# Nanobody mutations against a Vibrio Hpt domain-containing protein

The target is an Hpt domain-containing protein from Vibrio.

Target sequence: MHSELVSEEVLQQMLKDMGPEILPMLIDNYLEESNTRLAAIYQAMDEGDYKTLEFESHTLGSTALALGNIPLGQLARKIEGLCLQNQAQATIELKQELLDIAQPSLTAIQQRLTQGFTSL

Starting nanobody, numbered sequentially along the chain: QVQLQESGGGLVQAGGSLRVSCAASGRGSILLNVAWFRQAPGKEREFLAAMNFFGATEYGDSVRGRFTISRDYAKNSVDLQLDGLRPEDTAVYYCAALRTLAVAIDKDDLYYWGQGTQVTVSS

In silico complex, binder last:
């Protein structure tokens, strides 16, 4: 299985939709929010705060998928799914997988941002 | 630091239409989640419509089918098209924005509010 942490196809579609000035600003906001959101997710798992966990994993999943961090977004959706099925205690078994993929995913899209976006 | 400015209000005859716009100013002021409200004198503020950054929408029951929210990414603006206007739609129309990609409309502490634009519908 080849793991691509950020989808260039998704980013190119967003570039087409919103232009080269807005997309970098959105990615900057996503990076800042996601770091804060991940910290909240880890704390919610540790403390058993499953309402917070459901909310934060939903938001991380939605935003990561929209910006092309597909593996991170899919894992966040899996975490949210367990919360919705009243199986939120099982999310602790996914914590290490999330720790392993989260920072590399954010680093990958940040590196893509620094390469820049140009319209043809 | 973020300032929201509504525009496009005015006087219109019943049955007419207006478009009100919400724009943000200030450095780094991208509109993320935006909602429109209105308030008539002596009434509570009423939710009209919301749109998250990615285009998902929600409408208040009293305006569903008559008002349409839309976004222009290049202009960094969110508009509300007001169709089929009635005298009871007379109010000050406000936009409010959250600084988060979260879809939580009920987080009032995170909203930035505009000054409002007057819409007056004559019979």
């Amino acid at each position: 299985m080849h793991s691509e942490l950020v989808s260039e196809e998704v980013l190119q579609q967003m570039l087409k939709d919103m232009g080269p000035e807005i997309l970098p600003m959105l990615i900057d906001n996503y990076l800042e929010e996601s770091n804060t959101r991940l910290a909240a997710i880890y704390q919610a798992m540790d403390e058993g705060d499953y309402k917070t966990l459901e909310f934060e994993s939903h938001t991380l999943g939605s935003t990561a998928l929209a910006l092309g961090n597909i593996p991170l977004g899919q894992l966040a959706r899996k975490i949210e799914g367990l919360c919705l099925q009243n199986q939120a205690q099982a999310t602790i078994e996914l914590k290490q997988e999330l720790l392993d993929i989260a920072q590399p995913s954010l680093t990958a899209i940040q590196q893509r941002l620094t390469q820049g976006f140009t319209s043809l | 630091q973020v300032q929201l400015q509504e525009s496009g209000g005015g006087l219109v005859q019943a049955g007419g239409s207006l478009r009100v716009s919400c724009a943000a100013s200030g450095r780094g002021s991208i509109l993320l989640n935006v909602a429109w409200f209105r308030q008539a004198p002596g009434k509570e503020r009423e939710f009209l419509a919301a749109m998250n950054f990615f285009g998902a929408t929600e409408y208040g029951d009293s305006v569903r089918g008559r008002f349409t929210i839309s976004r222009d990414y290049a202009k960094n603006s969110v508009d509300l098209q007001l169709d089929g206007l009635r005298p009871e739609d007379t109010a000050v129309y406000y936009c409010a924005a959250l600084r988060t990609l979260a879809v939580a409309i009920d987080k009032d502490d995170l909203y930035y509010w505009g000054q409002g634009t007057q819409v007056t519908v004559s019979s």

Every structure and outcome here reflects a prediction model's view of the interface, and none is a laboratory measurement.

## 1. T100D

If T100D goes into the starting binder, the first template, is the predicted complex more or less stable?

Less stable. The binder's T100, in CDR3, forms a hydrogen bond with the target's E33. With aspartate there, the model cannot place the binder reliably. A negative charge beside a glutamate may be repelled. The template stays as it is, since only an improved candidate replaces it.

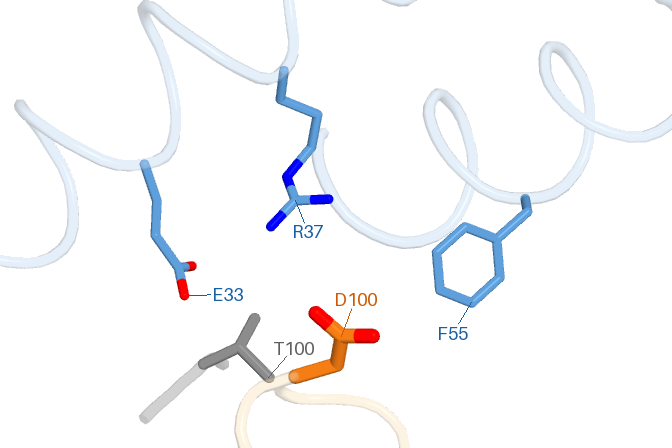
T100D is overlaid on the template's pose near target E33, R37 and F55, with the old side chain gray, the new one orange and target residues blue. Dashes in these pictures mark polar contacts in a single prediction; the text goes by what most predictions agree on, which may be fewer bonds.

## 2. F53Y

Will F53Y let the binder engage the target more strongly in the prediction?

No, less strongly. The binder's F53, in CDR2, rests against the target's M18 and L26, and the tyrosine candidate has no dependable binding position. The added hydroxyl plausibly fits poorly among these nonpolar side chains, so F53 stays.

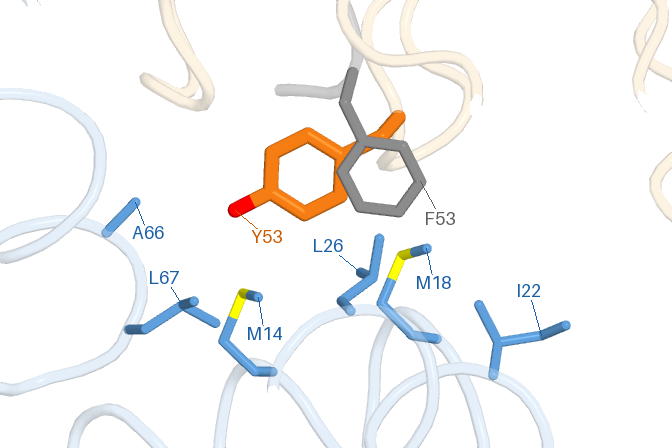
F53Y is shown with target M14, M18, I22, L26, A66 and L67.

## 3. T100H

Does T100H weaken or strengthen predicted binding to the target?

It weakens it. Histidine could in principle replace threonine's hydrogen bond to the target's E33, yet no trustworthy arrangement of the complex emerges. The contacts do not explain the loss, and the mutation is dropped.

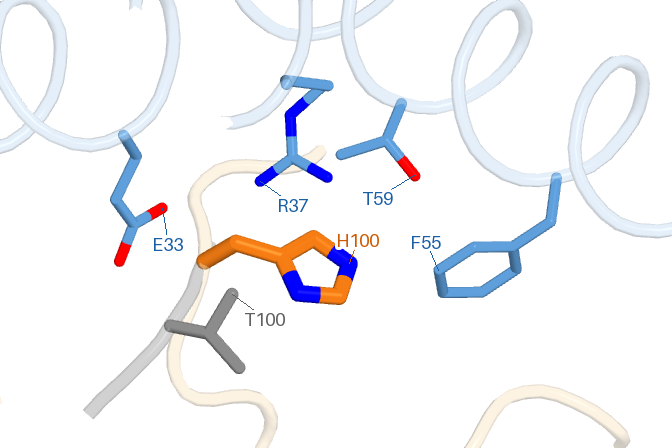
T100H is shown with target E33, R37, F55 and T59.

## 4. L101V and V103L

Do L101V and V103L give the target a stronger predicted partner than the template?

No, a weaker one. In CDR3, L101 lies against the target's L26, Y30 and T63, and its backbone hydrogen-bonds to E33. The binder's V103 only grazes the target's H58. The candidate's placement is uncertain. Valine may be too short to fill leucine's space, but either mutation could be responsible, and neither is kept.

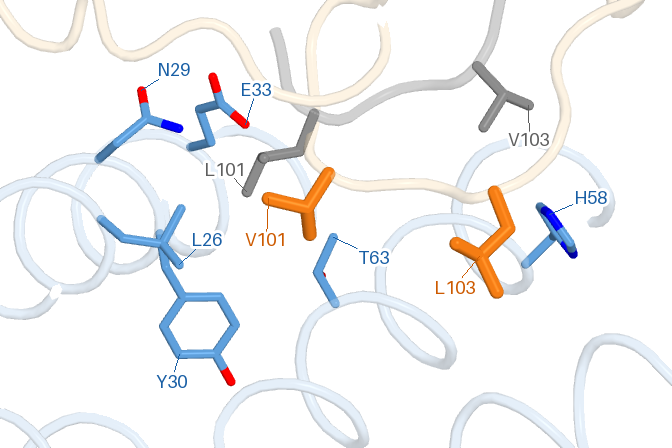
L101V and V103L are shown with target L26, N29, Y30, E33, H58 and T63.

## 5. L101H

With L101H in the binder, is the modelled complex more or less stable?

Less stable. Leucine's fit against the target's L26, Y30 and T63 gives way to a complex the model cannot resolve with confidence. A flat, polar ring probably matches this largely nonpolar spot less well than leucine's flexible, branched chain. L101 remains.

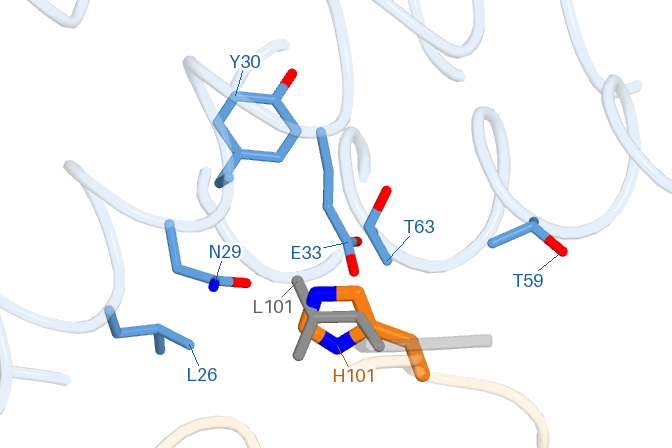
L101H is overlaid on the template's pose near target L26, Y30, E33 and T63.

## 6. F53P and A102P

Will F53P and A102P let the binder engage the target more strongly in the model?

No, less strongly. Proline replaces the ring that meets the target's M18 and L26, along with a CDR3 alanine that brushes the target's T59. No clear binding geometry results. Lost nonpolar surface or backbone strain in either loop could account for this, and both mutations are discarded.

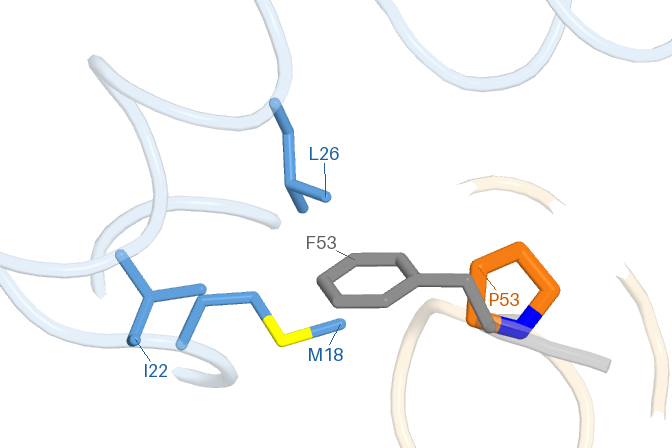
F53P is shown with target M18, I22 and L26.

## 7. F53W and A102M

Do F53W and A102M weaken or strengthen computed binding?

They weaken it. Both enlarge a side chain, one against the target's M18 and L26 and the other near its T59, and the binder's position becomes uncertain. Crowding is a reasonable guess, though the pair does not reveal where it would arise. The template is unchanged.

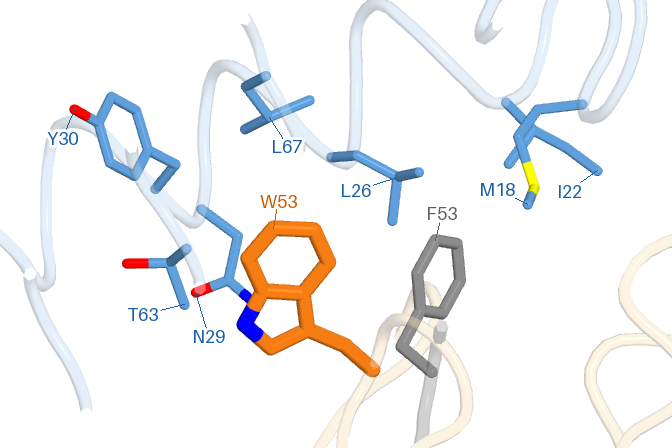
F53W is shown with target M18, I22, L26, Y30, T63 and L67.

## 8. I30A

Is I30A expected to give the target a stronger partner than the template?

No, a weaker one. The binder's I30, in CDR1, covers the target's I22 and M25. With alanine, the model finds no convincing way to seat the binder. A lone methyl group is probably too small to reach this hydrophobic patch, and the mutation is set aside.

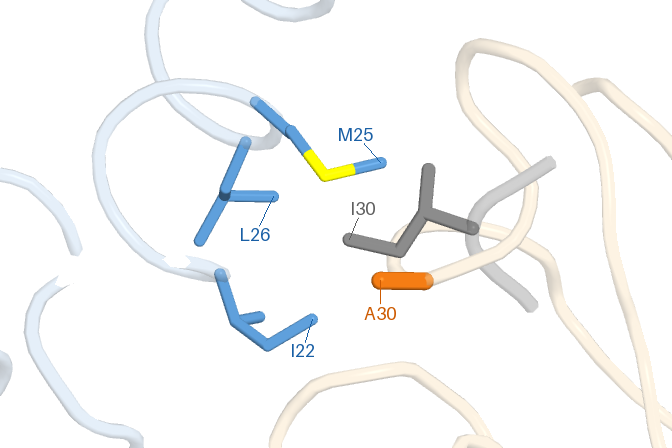
I30A is overlaid on the template's pose near target I22, M25 and L26.

## 9. F53Y and K107H

If F53Y and K107H go in together, is the predicted complex more or less stable?

Less stable. Tyrosine again replaces the ring beside the target's M18 and L26, while histidine replaces a CDR3 lysine that skims the target's F55. The binding position is unreliable. F53Y is unfavorable alone, so K107H evidently does not rescue it, though its own effect is unknown. Neither is retained.

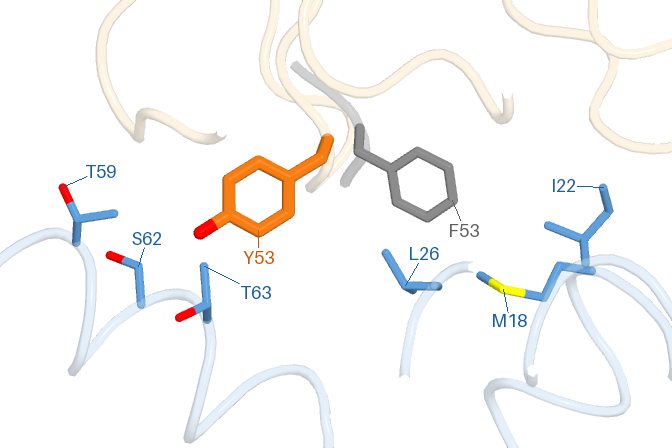
F53Y is overlaid on the template's pose near target M18, I22, L26 and T63.

## 10. F53L

Will F53L let the binder engage the target more strongly in the prediction?

No, less strongly. Leucine is nonpolar like the target's M18 and L26, yet it yields no well-defined complex. Taken with the tyrosine result, this suggests that the site favors phenylalanine's particular shape as well as its hydrophobicity. F53 stays.

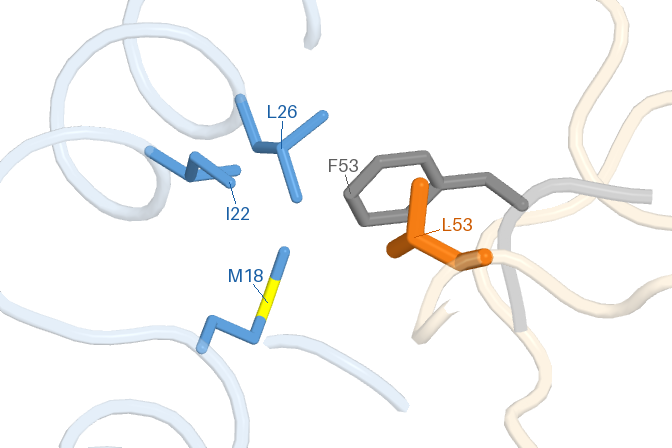
F53L is shown with target M18, I22 and L26.

## 11. T100E

Does T100E weaken or strengthen modelled binding?

It weakens it. Glutamate replaces the threonine that hydrogen-bonds to the target's E33, and the model loses confidence in the binder's placement. As with aspartate, repulsion between acidic side chains is a likely cause, even with the target's R37 nearby. The mutation is dropped.

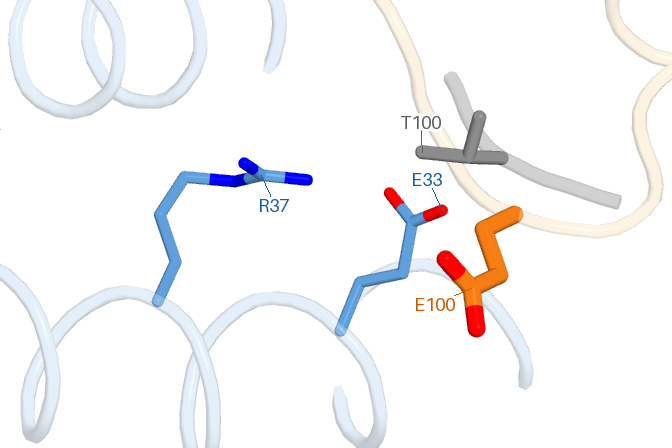
T100E is overlaid on the template's pose near target E33 and R37.

## 12. L101T and A102V

Do L101T and A102V give the target a stronger predicted partner than the template?

No, a weaker one. A shorter, polar residue replaces the leucine against the target's L26, Y30 and T63, while valine adds bulk near the target's T59. The complex has no dependable geometry. Losing leucine's fit would agree with the earlier candidates, but A102V may contribute too. Neither is kept.

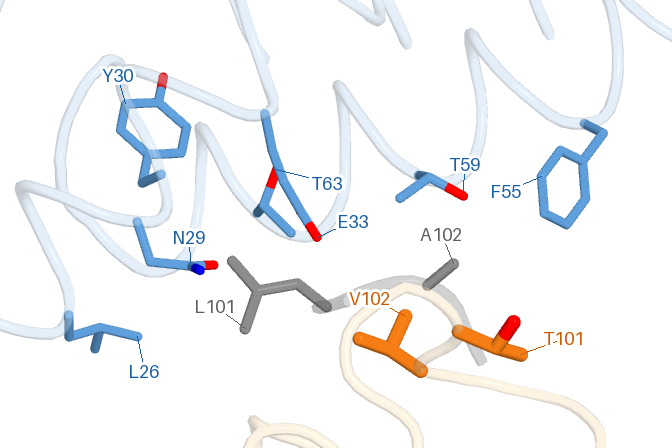
L101T and A102V are shown with target L26, Y30, E33, T59 and T63.

## 13. G28N

With G28N in the binder, is the computed complex more or less stable?

More stable. G28, in CDR1, only brushes the target's M25, and asparagine makes no lasting target contact. Elsewhere, the binder's F54, in CDR2, gains packing against the target's T63. The benefit seems indirect, perhaps because replacing a flexible glycine alters how the loops sit. This candidate becomes the template.

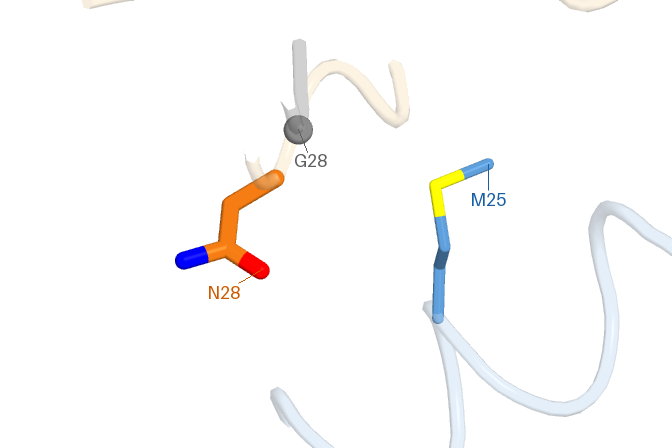
G28N is shown with target M25.

## 14. T100Y

Will T100Y let the binder engage the target more strongly in the model?

Yes, more strongly. The hydrogen bond from T100 to the target's E33 disappears, and tyrosine only lightly touches the target's E33, R37 and F55. The binder also shifts. Its F53 and framework residue Y73 gain contact with the target's I22, its F54 trades the target's T63 for M14, and its I30 leaves the target's I22 and L26.

Threonine's hydrogen bond is therefore dispensable. A large, uncharged ring may favor a better overall seating in a way that histidine and the acids do not, though those were tried before G28N. T100Y joins the template.

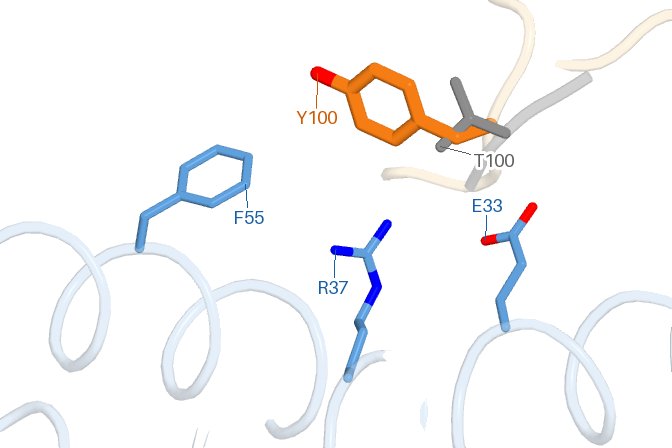
T100Y is shown with target E33, R37 and F55.

## 15. L101F

Does L101F weaken or strengthen predicted binding?

It weakens it greatly. In this template, L101 lies against the target's L26 and T63, with a backbone hydrogen bond to E33. Phenylalanine keeps that packing and also reaches the target's A66 and L67, but the hydrogen bond is lost. The binder's I30 regains the target's L26, while its V103 loses the target's T63.

The larger ring may push CDR3 out of position, at a cost the extra packing cannot repay. L101 stays.

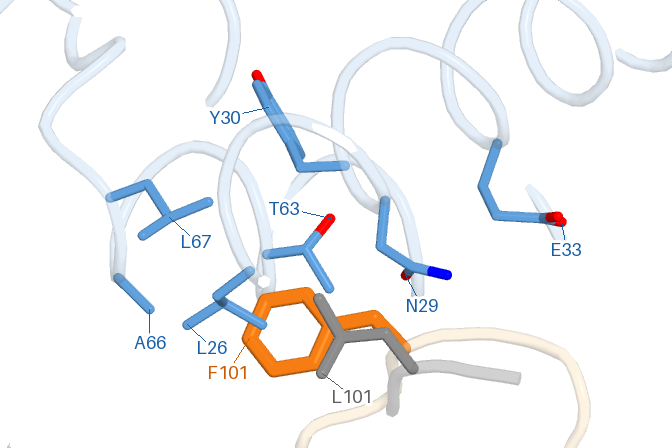
L101F is shown with target L26, Y30, E33, T63, A66 and L67.

## 16. I30L and N33S

Are I30L and N33S expected to give the target a stronger partner than the template?

Yes, a stronger one. The binder's I30 contacts the target's M25, whereas L30 spans I22, M25 and L26. Binder position 33, also in CDR1, makes no consistent target contact as asparagine or serine. Leucine's wider coverage of the hydrophobic patch is a plausible explanation, but an indirect effect of N33S cannot be excluded. Both enter the template.

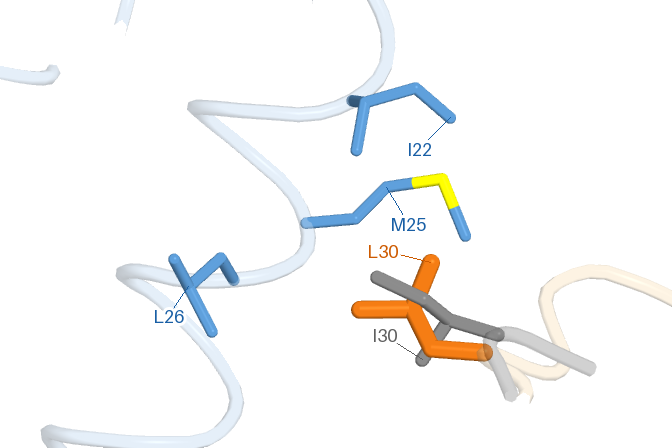
I30L is shown with target I22, M25 and L26.

## 17. L30S

If L30S goes into the binder, is the predicted complex more or less stable?

Much less stable. Leucine's packing across the target's I22, M25 and L26 gives way to an unresolved binding position. Serine is small and polar, and its result, like alanine's, suggests that this patch needs a sizeable hydrophobic partner. L30 remains.

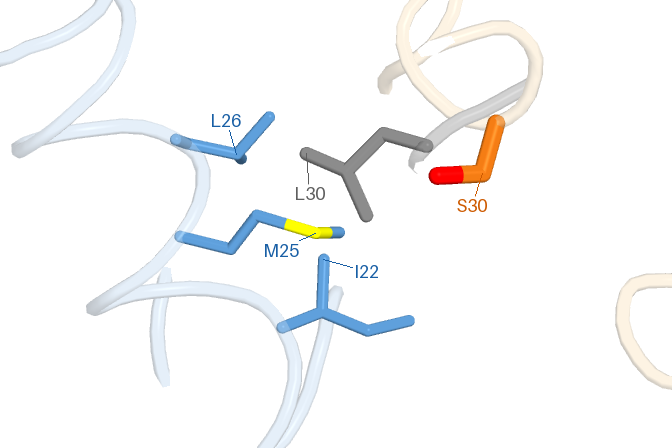
L30S is shown with target I22, M25 and L26.

## 18. V103E

Will V103E let the binder engage the target more strongly in the prediction?

No, far less strongly. The binder's V103 now sits against the target's S62 and T63, and with glutamate the model cannot settle on a reliable complex. A longer, charged side chain is probably hard to bury against these small, neutral residues. V103 is retained.

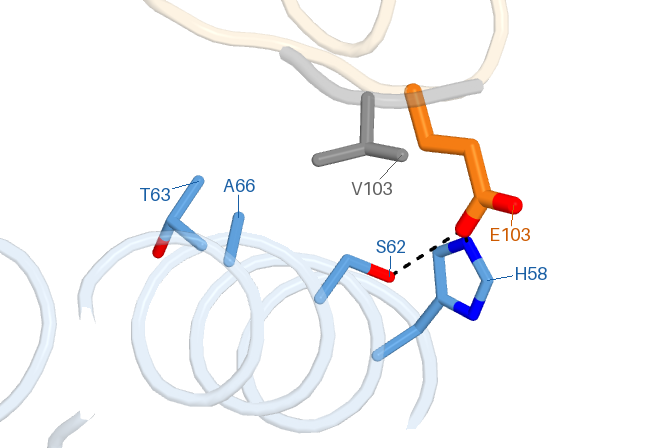
V103E is shown with target H58, S62, T63 and A66.

## What the predictions favor for this target

The best design is candidate 16, carrying G28N, I30L, N33S and T100Y. Its predicted binding is far better than the starting nanobody's, though its modelled interface is only moderately confident.

Final sequence: QVQLQESGGGLVQAGGSLRVSCAASGRNSLLLSVAWFRQAPGKEREFLAAMNFFGATEYGDSVRGRFTISRDYAKNSVDLQLDGLRPEDTAVYYCAALRYLAVAIDKDDLYYWGQGTQVTVSS

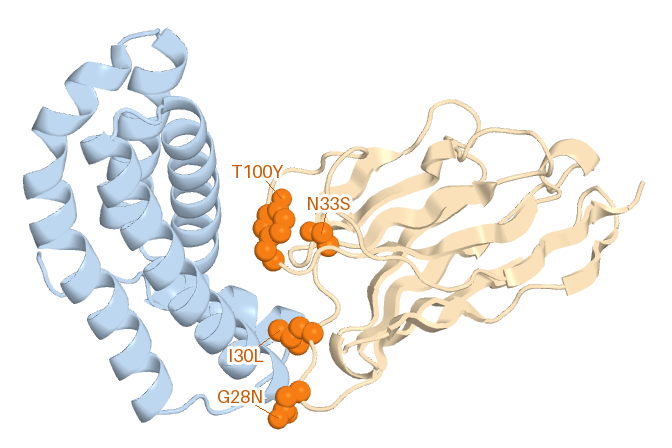
The whole final complex shows the target in pale blue and the binder in pale orange, with side chains that differ from the start as orange spheres.

The predictions favor well-fitted hydrophobic side chains against the target's helices. In CDR1, L30 covers the target's I22, M25 and L26. In CDR2, F53 meets the target's M18, I22 and L26, and no tested replacement matches it. The binder's F54 lies against the target's M14, A66 and L67, and its Y73 against the target's D17, M18 and I22, though neither position is varied here.

In CDR3, the predictions favor tyrosine at 100 beside the target's F55, and a compact, nonpolar valine at 103 against the target's S62 and T63. Leucine suits 101, where it packs against the target's L26, Y30 and T63 while its backbone bonds to E33. Asparagine is preferred to glycine at binder position 28, despite making no lasting contact.

The changes to avoid, according to the predictions, are small side chains at binder position 30, acids or histidine at 100, glutamate at 103, and departures from F53 or L101, even to other hydrophobic residues.